Mutating a nanobody against an archaeal IclR-type helix-turn-helix protein

The target is an archaeal HTH iclR-type domain-containing protein, or possibly one domain of it: MEEKTSFRMVFGDSPIVKVIDFFLDNREFDYSLTDIAKNADIGWSTLHQFWANLVKLGIVTKTRRIGRAELYKLNLNSPLVKKLIDLDTSISKKLLMEELTKQQLKVSA

The starting binder is a nanobody of 115 residues: QLQLVESGGGLVQAGGSMRLSCAASRNIKNLIVGWHRQAPGKQRELVAKIFGDVTYYADSVKGRFTISRDNTKNTVYLQMNSLKVEDTAVYYCAAFSPSTGQTYWGQGTQVTVSS

Predicted starting complex, target first:
């Protein structure tokens, strides 16, 4: 079974969640829409149903153009994105702390 | 299936440094990965863990050891500085999946700190 990210364990596997999750895990680089759809494992037409809203809300931002392809990146300057990152980190912290507690019980037994 | 292979162990003088690597057979970014150690005659103890951007260290190693990962190489590292004789142990890499509940262990690598 392929492991889910902690983000998708909480919010599920809808196409928009998969895209947001992809960007949360890949903050260092920019990507074309073709690469985003491919990496998030969603359809091209599905991505276009919500992509404009992500841009409008400033969750993703255009960085550069290569030929006719526009590249996008998670907008780290957005207060909304900063809160999203903090939430993602908090989920990961909770899961780590739960695993640490379980291991401590095994050692004590 | 996941295989974990530790490397980088060996003999080092007290006060020295050593870097352990834990190479995974597949992507480990969604796993809690960490290091445990077992000294002769003692119980296996947790050393450090990493999950996403979150790290945890046992009190005995805090400030001296640093856990990190490189997801492009499916590898987790343990940088051990200011080594003490008490750090002598077999070091094991372990991974846990919060989504599946599965745990995986490596075979271990010996670290020996001499005075």

The site combines the target's N-terminal stretch, from Met1 to Met9, with a helix running through Ser92, Leu95, Leu96, Glu99 and Leu100, and a segment around Arg27. At the start, the nanobody's CDR1 and CDR3 loops meet the N-terminal stretch and reach onto the helix, while CDR2 lies mostly along the helix. Residues are numbered sequentially along each chain, without an antibody numbering scheme. Every complex described here is a computed model, and every outcome is a prediction drawn from it rather than a measurement.

The first mutant changes CDR3 with Pro98Met, Ser99His and Thr100Trp. Pro98 rests against the target's Met9 and Leu95, Ser99 touches Met9 and hydrogen-bonds to the Lys4 backbone, and Thr100 just grazes Met1. The mutant ranks far lower than the start, and no reliable binding position emerges. Three larger side chains in a row may crowd the target's N-terminus, though their effects cannot be separated.

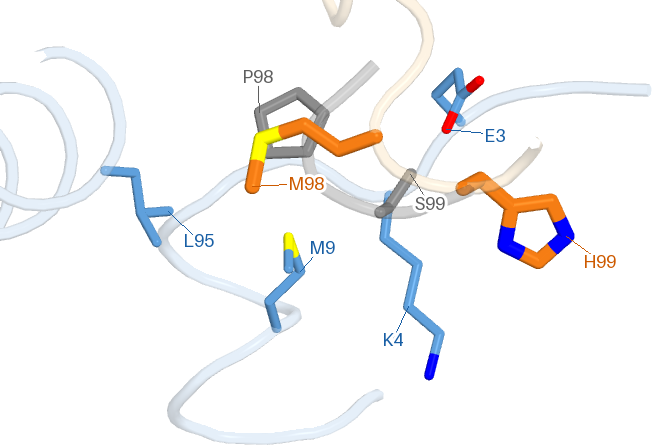
Pro98Met and Ser99His beside target Glu3, Lys4, Met9 and Leu95, with old side chains in gray, new ones in orange and target residues in blue. Each close-up shows one of several predicted models, with close polar atoms joined by dashes; the description keeps to bonds found in a majority of the models.

Ile32Lys replaces a CDR1 side chain that lies against the target's Leu96 and Glu99. The modelled interface deteriorates sharply, leaving the nanobody's placement uncertain. A lysine could in principle pair with that glutamate, but the likely cost is putting a charge where a branched hydrocarbon covers the leucine.

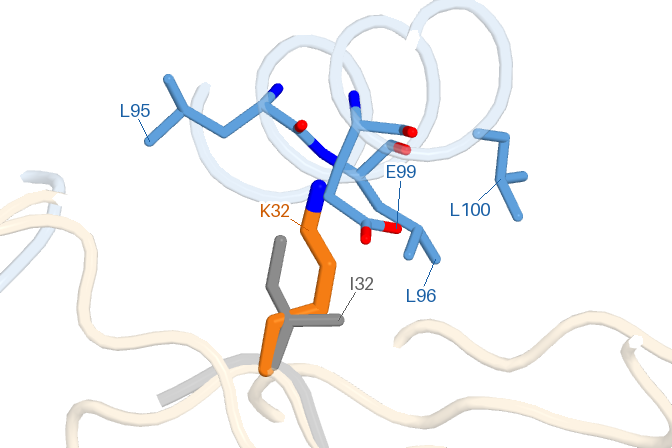
Ile32Lys, laid onto the earlier design's pose, with target Leu95, Leu96, Glu99 and Leu100.

Ser99Lys changes the CDR3 serine that meets the target's Lys4 backbone and Met9. This mutant ranks lower. The nanobody sits differently, with Lys99 forming salt bridges to target Asp25 and Asp88, touching Thr5 and making a backbone hydrogen bond with Ser6. Attractive as those contacts look, they apparently do not make up for leaving the original arrangement.

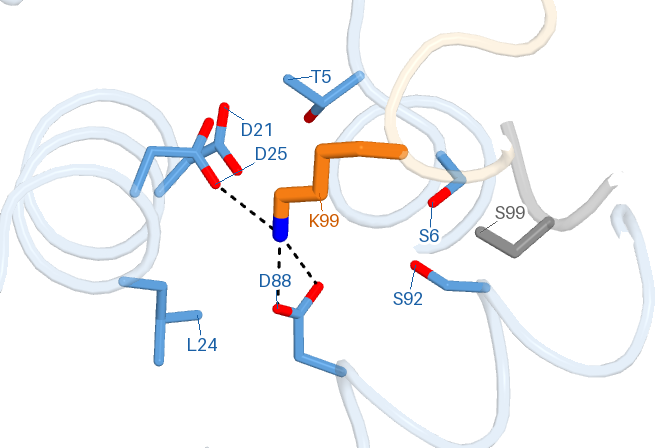
Ser99Lys, with the old binder laid onto the new pose, near target Thr5, Ser6, Asp25 and Asp88.

Ile32His and Phe51Leu come together. Ile32 touches the target's Leu96 and Glu99, while Phe51 in CDR2 nestles among its Ser6, Ser92, Leu95 and Leu96. The pair ranks much worse and yields no dependable complex. A more polar residue at 32 and a smaller one at 51 could each cover the leucines less well.

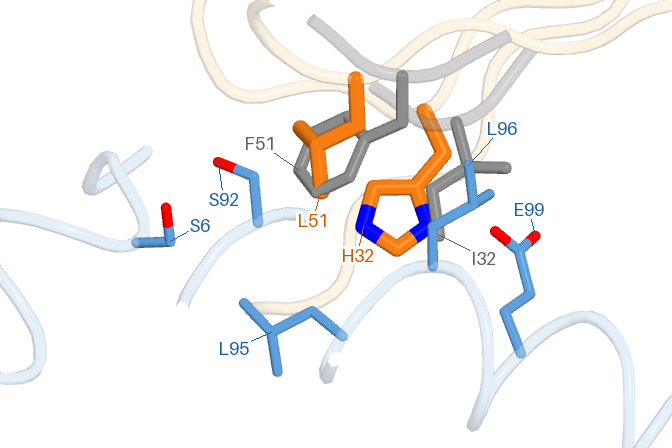
Ile32His and Phe51Leu with target Ser6, Ser92, Leu95, Leu96 and Glu99.

Next are Phe51Ser and Pro98Ala, at two positions that share contact with the target's Leu95. The result ranks far below the start, with no settled way of docking. Both mutations remove nonpolar bulk, which probably leaves this part of the helix poorly covered.

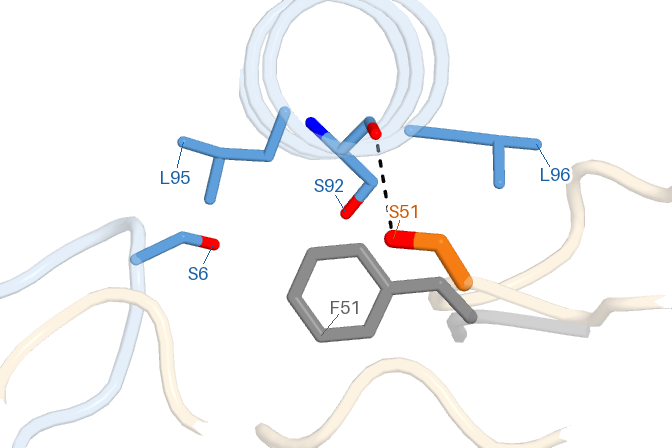
Phe51Ser with target Ser6, Ser92, Leu95 and Leu96.

Phe51Gln alone swaps the ring lying between the target's Ser6 and its leucines for a flexible amide. The modelled interface deteriorates badly, and the nanobody cannot be placed with confidence. Here the loss belongs to a single position, suggesting that hydrogen-bonding ability is no substitute for a broad aromatic surface in this spot.

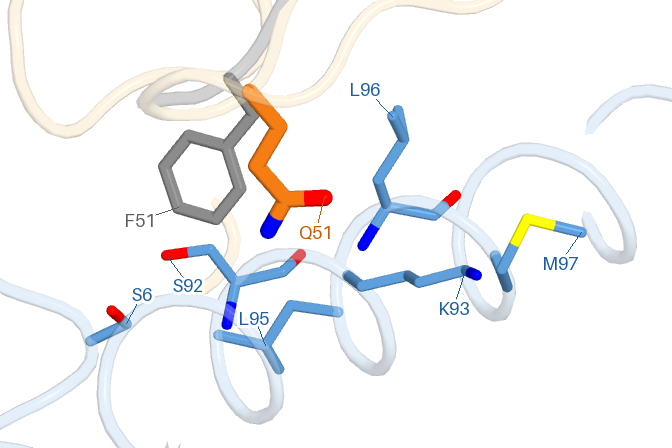
Phe51Gln, laid onto the earlier design's pose, near target Ser6, Ser92, Leu95 and Leu96.

Leu31Asn alters a CDR1 residue that leans on the target's Glu3. The ranking is about the same. Asn31 and the nanobody's Ser97 now hydrogen-bond to Glu3, while its Asn30 lets go of that residue and its Phe51 loses touch with target Leu96. Gains and losses seem to cancel, and the start remains the running best.

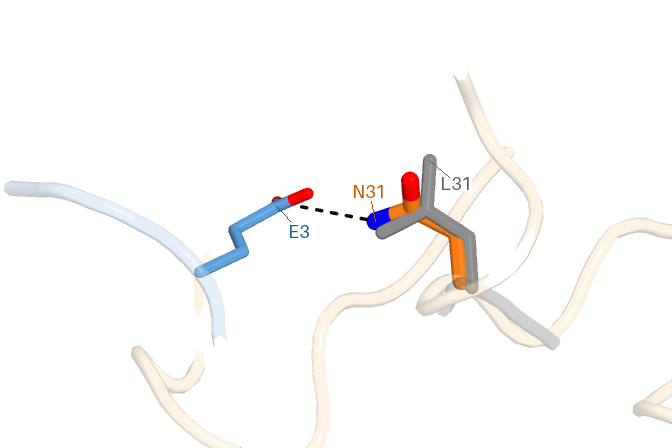
Leu31Asn beside target Glu3.

Asn30Gly, Thr55Gly and Tyr104Arg change one residue in each CDR. Asn30 lies along the target's Glu3, Lys4 and Thr5 and hydrogen-bonds to the Glu3 backbone, whereas Thr55 and Tyr104 only brush target Leu96 and Glu3, respectively. This combination ranks far worse, without a trustworthy bound arrangement. Losing the side chain at 30 is a plausible cause, but two new glycines may also loosen the loops.

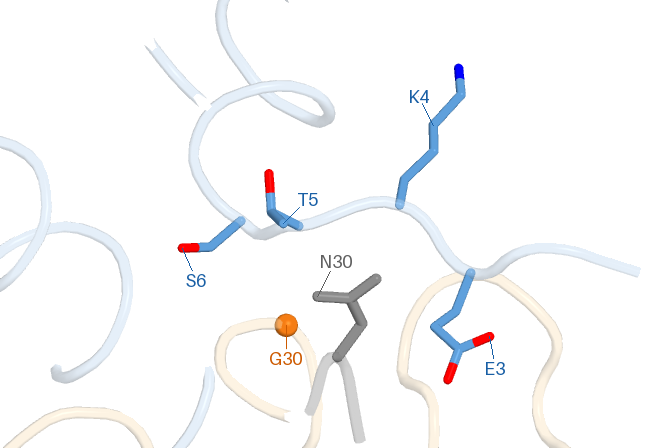
Asn30Gly with target Glu3, Lys4, Thr5 and Ser6.

Another mutant carries Val54Phe, Phe96Tyr and Gln102Ala. Val54 in CDR2 contacts the target's Ser92, Lys93 and Leu96. In CDR3, Phe96 meets target Glu99, and Gln102 has no steady partner. The mutant ranks roughly level with the start and is not kept. Phe54 trades target Leu96 for Thr89, and Tyr96 still meets Glu99, so the larger side chains seem to fit without adding much.

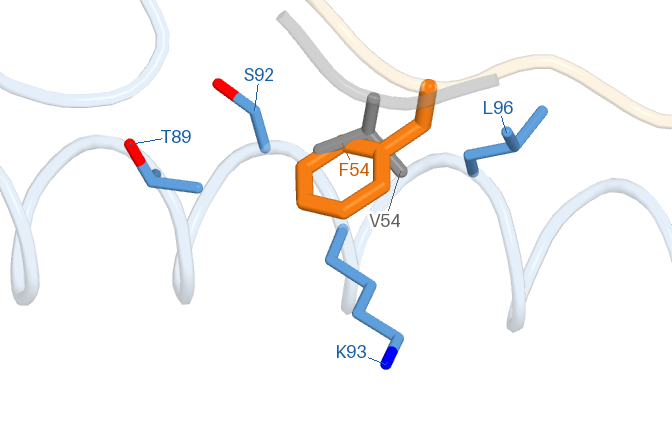
Val54Phe with target Thr89, Ser92, Lys93 and Leu96.

Tyr56Val shrinks a CDR2 residue that rests on the target's Leu100. The ranking hardly moves, and the tyrosine stays. Valine reaches both Leu96 and Leu100 on the target, which suggests that nonpolar contact is enough here and a ring is optional.

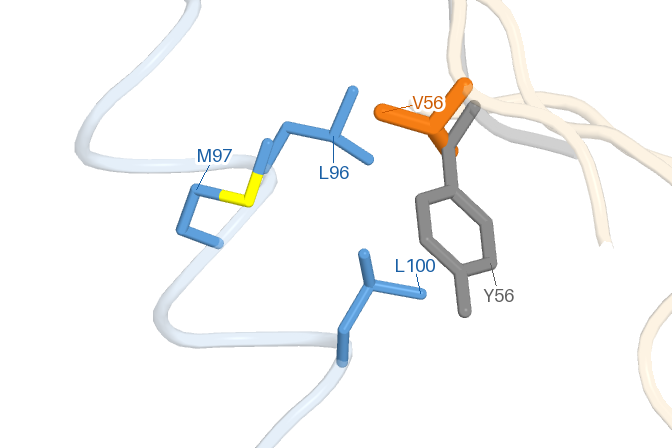
Tyr56Val with target Leu96, Met97 and Leu100.

Asn30Phe and Phe51Tyr change the residue lying along the target's Glu3 to Thr5 and the ring between its Ser6 and the helix. The mutant ranks higher and becomes the running best. Phe30 covers the same stretch without the backbone hydrogen bond, and Tyr51 keeps target Ser6, Ser92 and Leu95 but leaves Leu96. A broader surface at 30 may help, as may a hydroxyl near two serines on a ring that is otherwise preserved. Neither can be credited alone, and both carry forward.

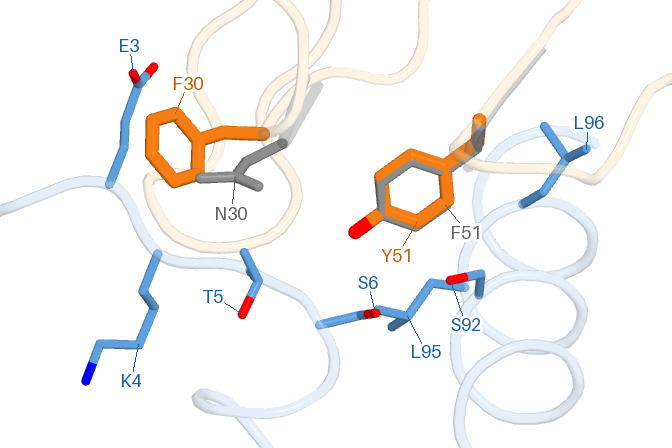
Asn30Phe and Phe51Tyr with target Glu3 to Ser6, Ser92, Leu95 and Leu96.

Gly52Arg adds a long, positively charged side chain at a CDR2 position with no steady target contact. The modelled interface improves greatly. Arg52 forms salt bridges with the target's Asp21 and Asp88 and lies against Asp25 and Ser92, while the neighbouring Tyr51 gains hydrogen bonds to target Ser6. The arginine probably works by reaching an acidic cluster that glycine cannot, linking two target helices. The gain comes even though the nanobody's Asp53 now sits near the like charge of Asp88, and this mutant becomes the running best.

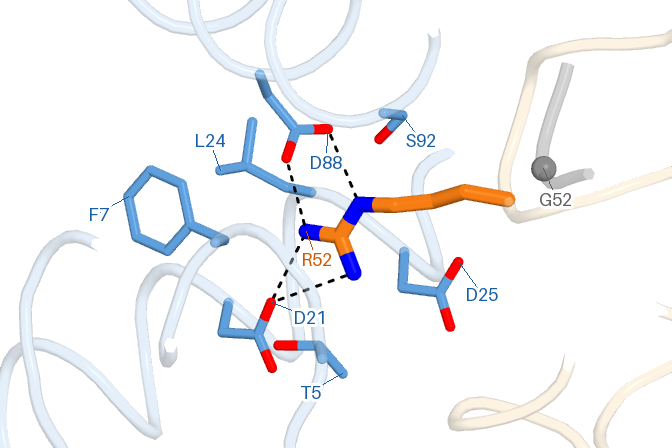
Gly52Arg with target Asp21, Leu24, Asp25, Asp88 and Ser92.

Phe30Pro and Ser97Val replace the ring lying along the target's Glu3 to Thr5 and a CDR3 serine that now hydrogen-bonds to Glu3. The pair ranks below the running best. Pro30 misses target Lys4, Val97 scarcely reaches Glu3, and the nanobody's Ser99 loses its bond to the Lys4 backbone. Poorer coverage of the N-terminal stretch is the likely explanation.

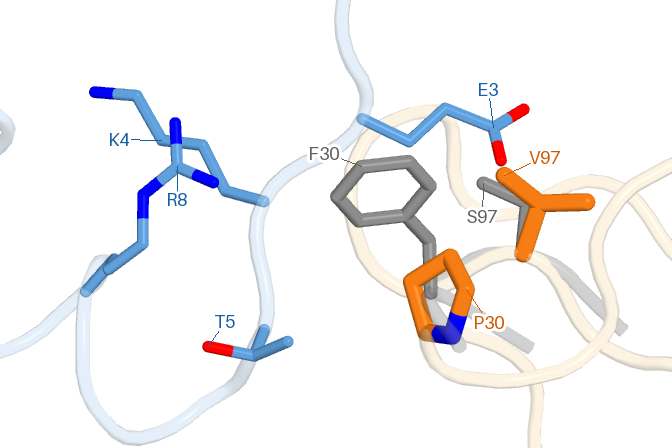
Phe30Pro and Ser97Val with target Glu3, Lys4, Thr5 and Arg8.

Arg26His and Phe30His both fall in CDR1, where Arg26 makes a salt bridge with the target's Glu3 and Phe30 covers Glu3 to Thr5. This mutant ranks worse. His30 keeps the same neighbours, but His26 has no lasting contact. The missing salt bridge, the more polar ring at 30, or both could be responsible.

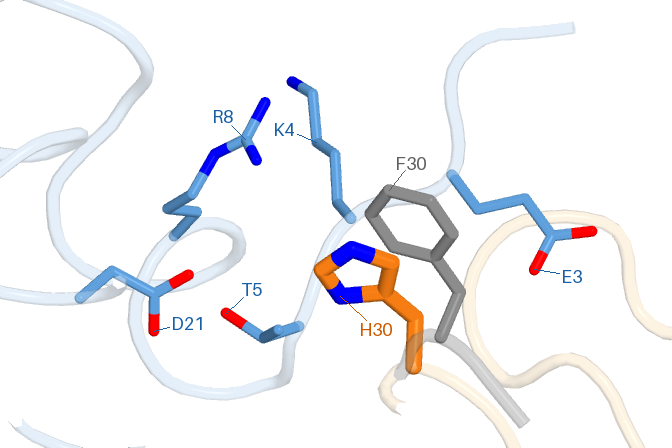
Phe30His with target Glu3, Lys4, Thr5, Arg8 and Asp21.

Gln102Glu puts a negative charge on a CDR3 residue that has no regular partner on the target. The modelled interface is essentially unchanged, and the mutation is not kept. The glutamate finds no partner either, presumably because it is too far away.

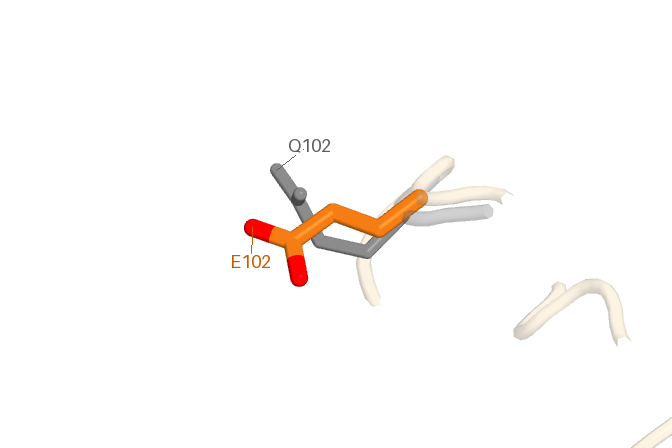
Gln102Glu, with no target residue close enough to be drawn.

Tyr57Asp exchanges a ring for a short acid at a CDR2 position that also lacks steady target contact. It ranks about even with the running best, which stays in place. Asp57 remains clear of the target. The nanobody's Lys49 loses its salt bridge to target Glu99, at no evident cost.

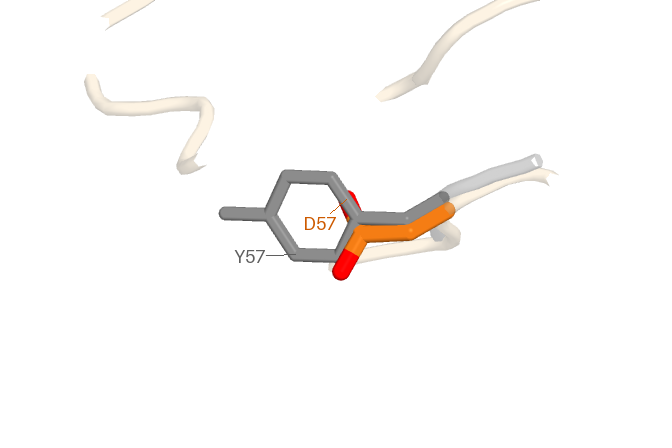
Tyr57Asp, with no target residue within drawing distance.

Ser99Leu removes a serine that now touches the target's Glu3 and hydrogen-bonds to the Lys4 backbone. The ranking holds steady, so the serine is retained. Leu99 lies against target Met1 and Glu3, while the Lys4 bond disappears, as does the one from the nanobody's Ser97 to Glu3. The new packing may compensate, or these bonds may simply be worth little.

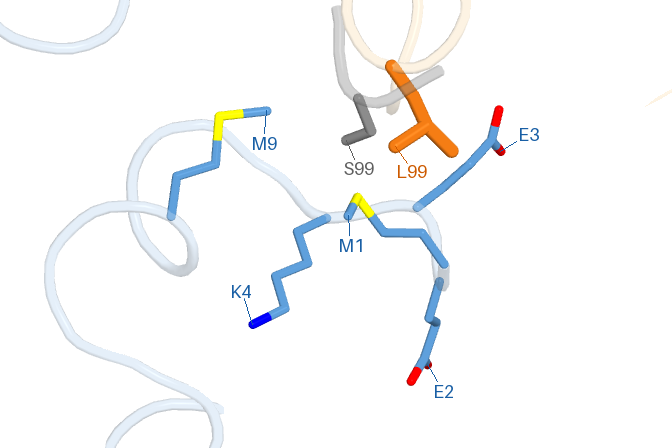
Ser99Leu with target Met1 to Lys4 and Met9.

Phe30Arg and Ser99Arg bring positive charge to two positions that both contact the target's Glu3 and Lys4. The modelled interface deteriorates. Arg30 forms salt bridges with target Glu2 and Asp25, and Arg99 with Glu3, but Arg30 also approaches the target's Arg8. Meanwhile the nanobody's Arg26 loses its salt bridge, and its Lys49 and Tyr51 lose hydrogen bonds. Repulsion and displaced contacts may outweigh the new pairings.

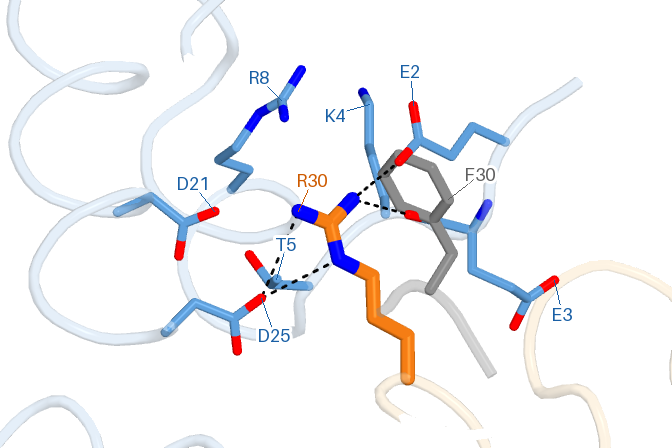
Phe30Arg with target Glu2, Glu3, Thr5, Arg8 and Asp25.

Lys29Arg, Pro98Ile and Ser99Gly span CDR1 and CDR3. Lys29 only skims the target's Thr5, Asp25 and Asn39, Pro98 rests on its Leu95, and Ser99 meets its Glu3 and Lys4. The mutant ranks better and takes over as the running best. Arg29 forms a salt bridge with target Asp21 and lies against Phe22, despite being near Arg8. Ile98 spreads across target Lys4, Thr5, Met9 and Leu95, while Gly99 makes almost no contact. The added charge pair and fuller nonpolar packing could both contribute, and glycine may let the loop adjust, but their shares are unknown.

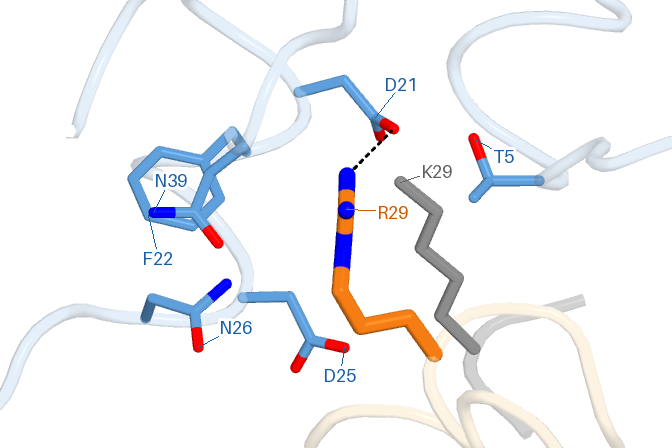
Lys29Arg with target Thr5, Asp21, Phe22, Asp25, Asn26 and Asn39.

That mutant is the best overall. It carries Lys29Arg, Asn30Phe, Phe51Tyr, Gly52Arg, Pro98Ile and Ser99Gly, ranks far higher than the start, and has a confidently predicted interface.

Its sequence is: QLQLVESGGGLVQAGGSMRLSCAASRNIRFLIVGWHRQAPGKQRELVAKIYRDVTYYADSVKGRFTISRDNTKNTVYLQMNSLKVEDTAVYYCAAFSIGTGQTYWGQGTQVTVSS

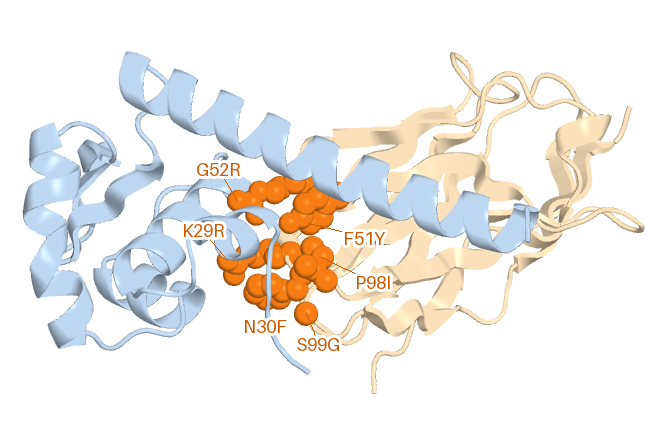
The whole final complex, with the target in pale blue, the nanobody in pale orange and side chains that differ from the start as orange spheres.

Against this target, the predictions favor a nonpolar core over the helix bearing Leu95 and Leu96. That means an aromatic ring at nanobody position 51, where tyrosine can also hydrogen-bond to target Ser6, and a hydrophobic residue such as isoleucine at 32. The nanobody's Lys49, Val54, Tyr56 and Phe96 line the same helix, and the last three tolerate the substitutions tried.

Beside that core, the predictions favor an arginine at 52 reaching the target's Asp21 and Asp88, the clearest gain from any single mutation. They also lean toward arginine at 29 beside target Asp21, phenylalanine at 30 along the N-terminal stretch, and isoleucine at 98 between target Met9 and Leu95, although each of these arrives with other mutations. The changes tried at nanobody positions 31, 57 and 102 make little difference, and position 99 can do without its hydrogen bond.

The modelled outcomes argue against putting a charge at 32, removing the ring at 51, or adding positive residues simply because the target has acids nearby. Lysine at 99, and arginines at 30 and 99 together, make new salt bridges yet rank lower. A charge appears to help most where it reaches its partner while the surrounding interface stays largely in place.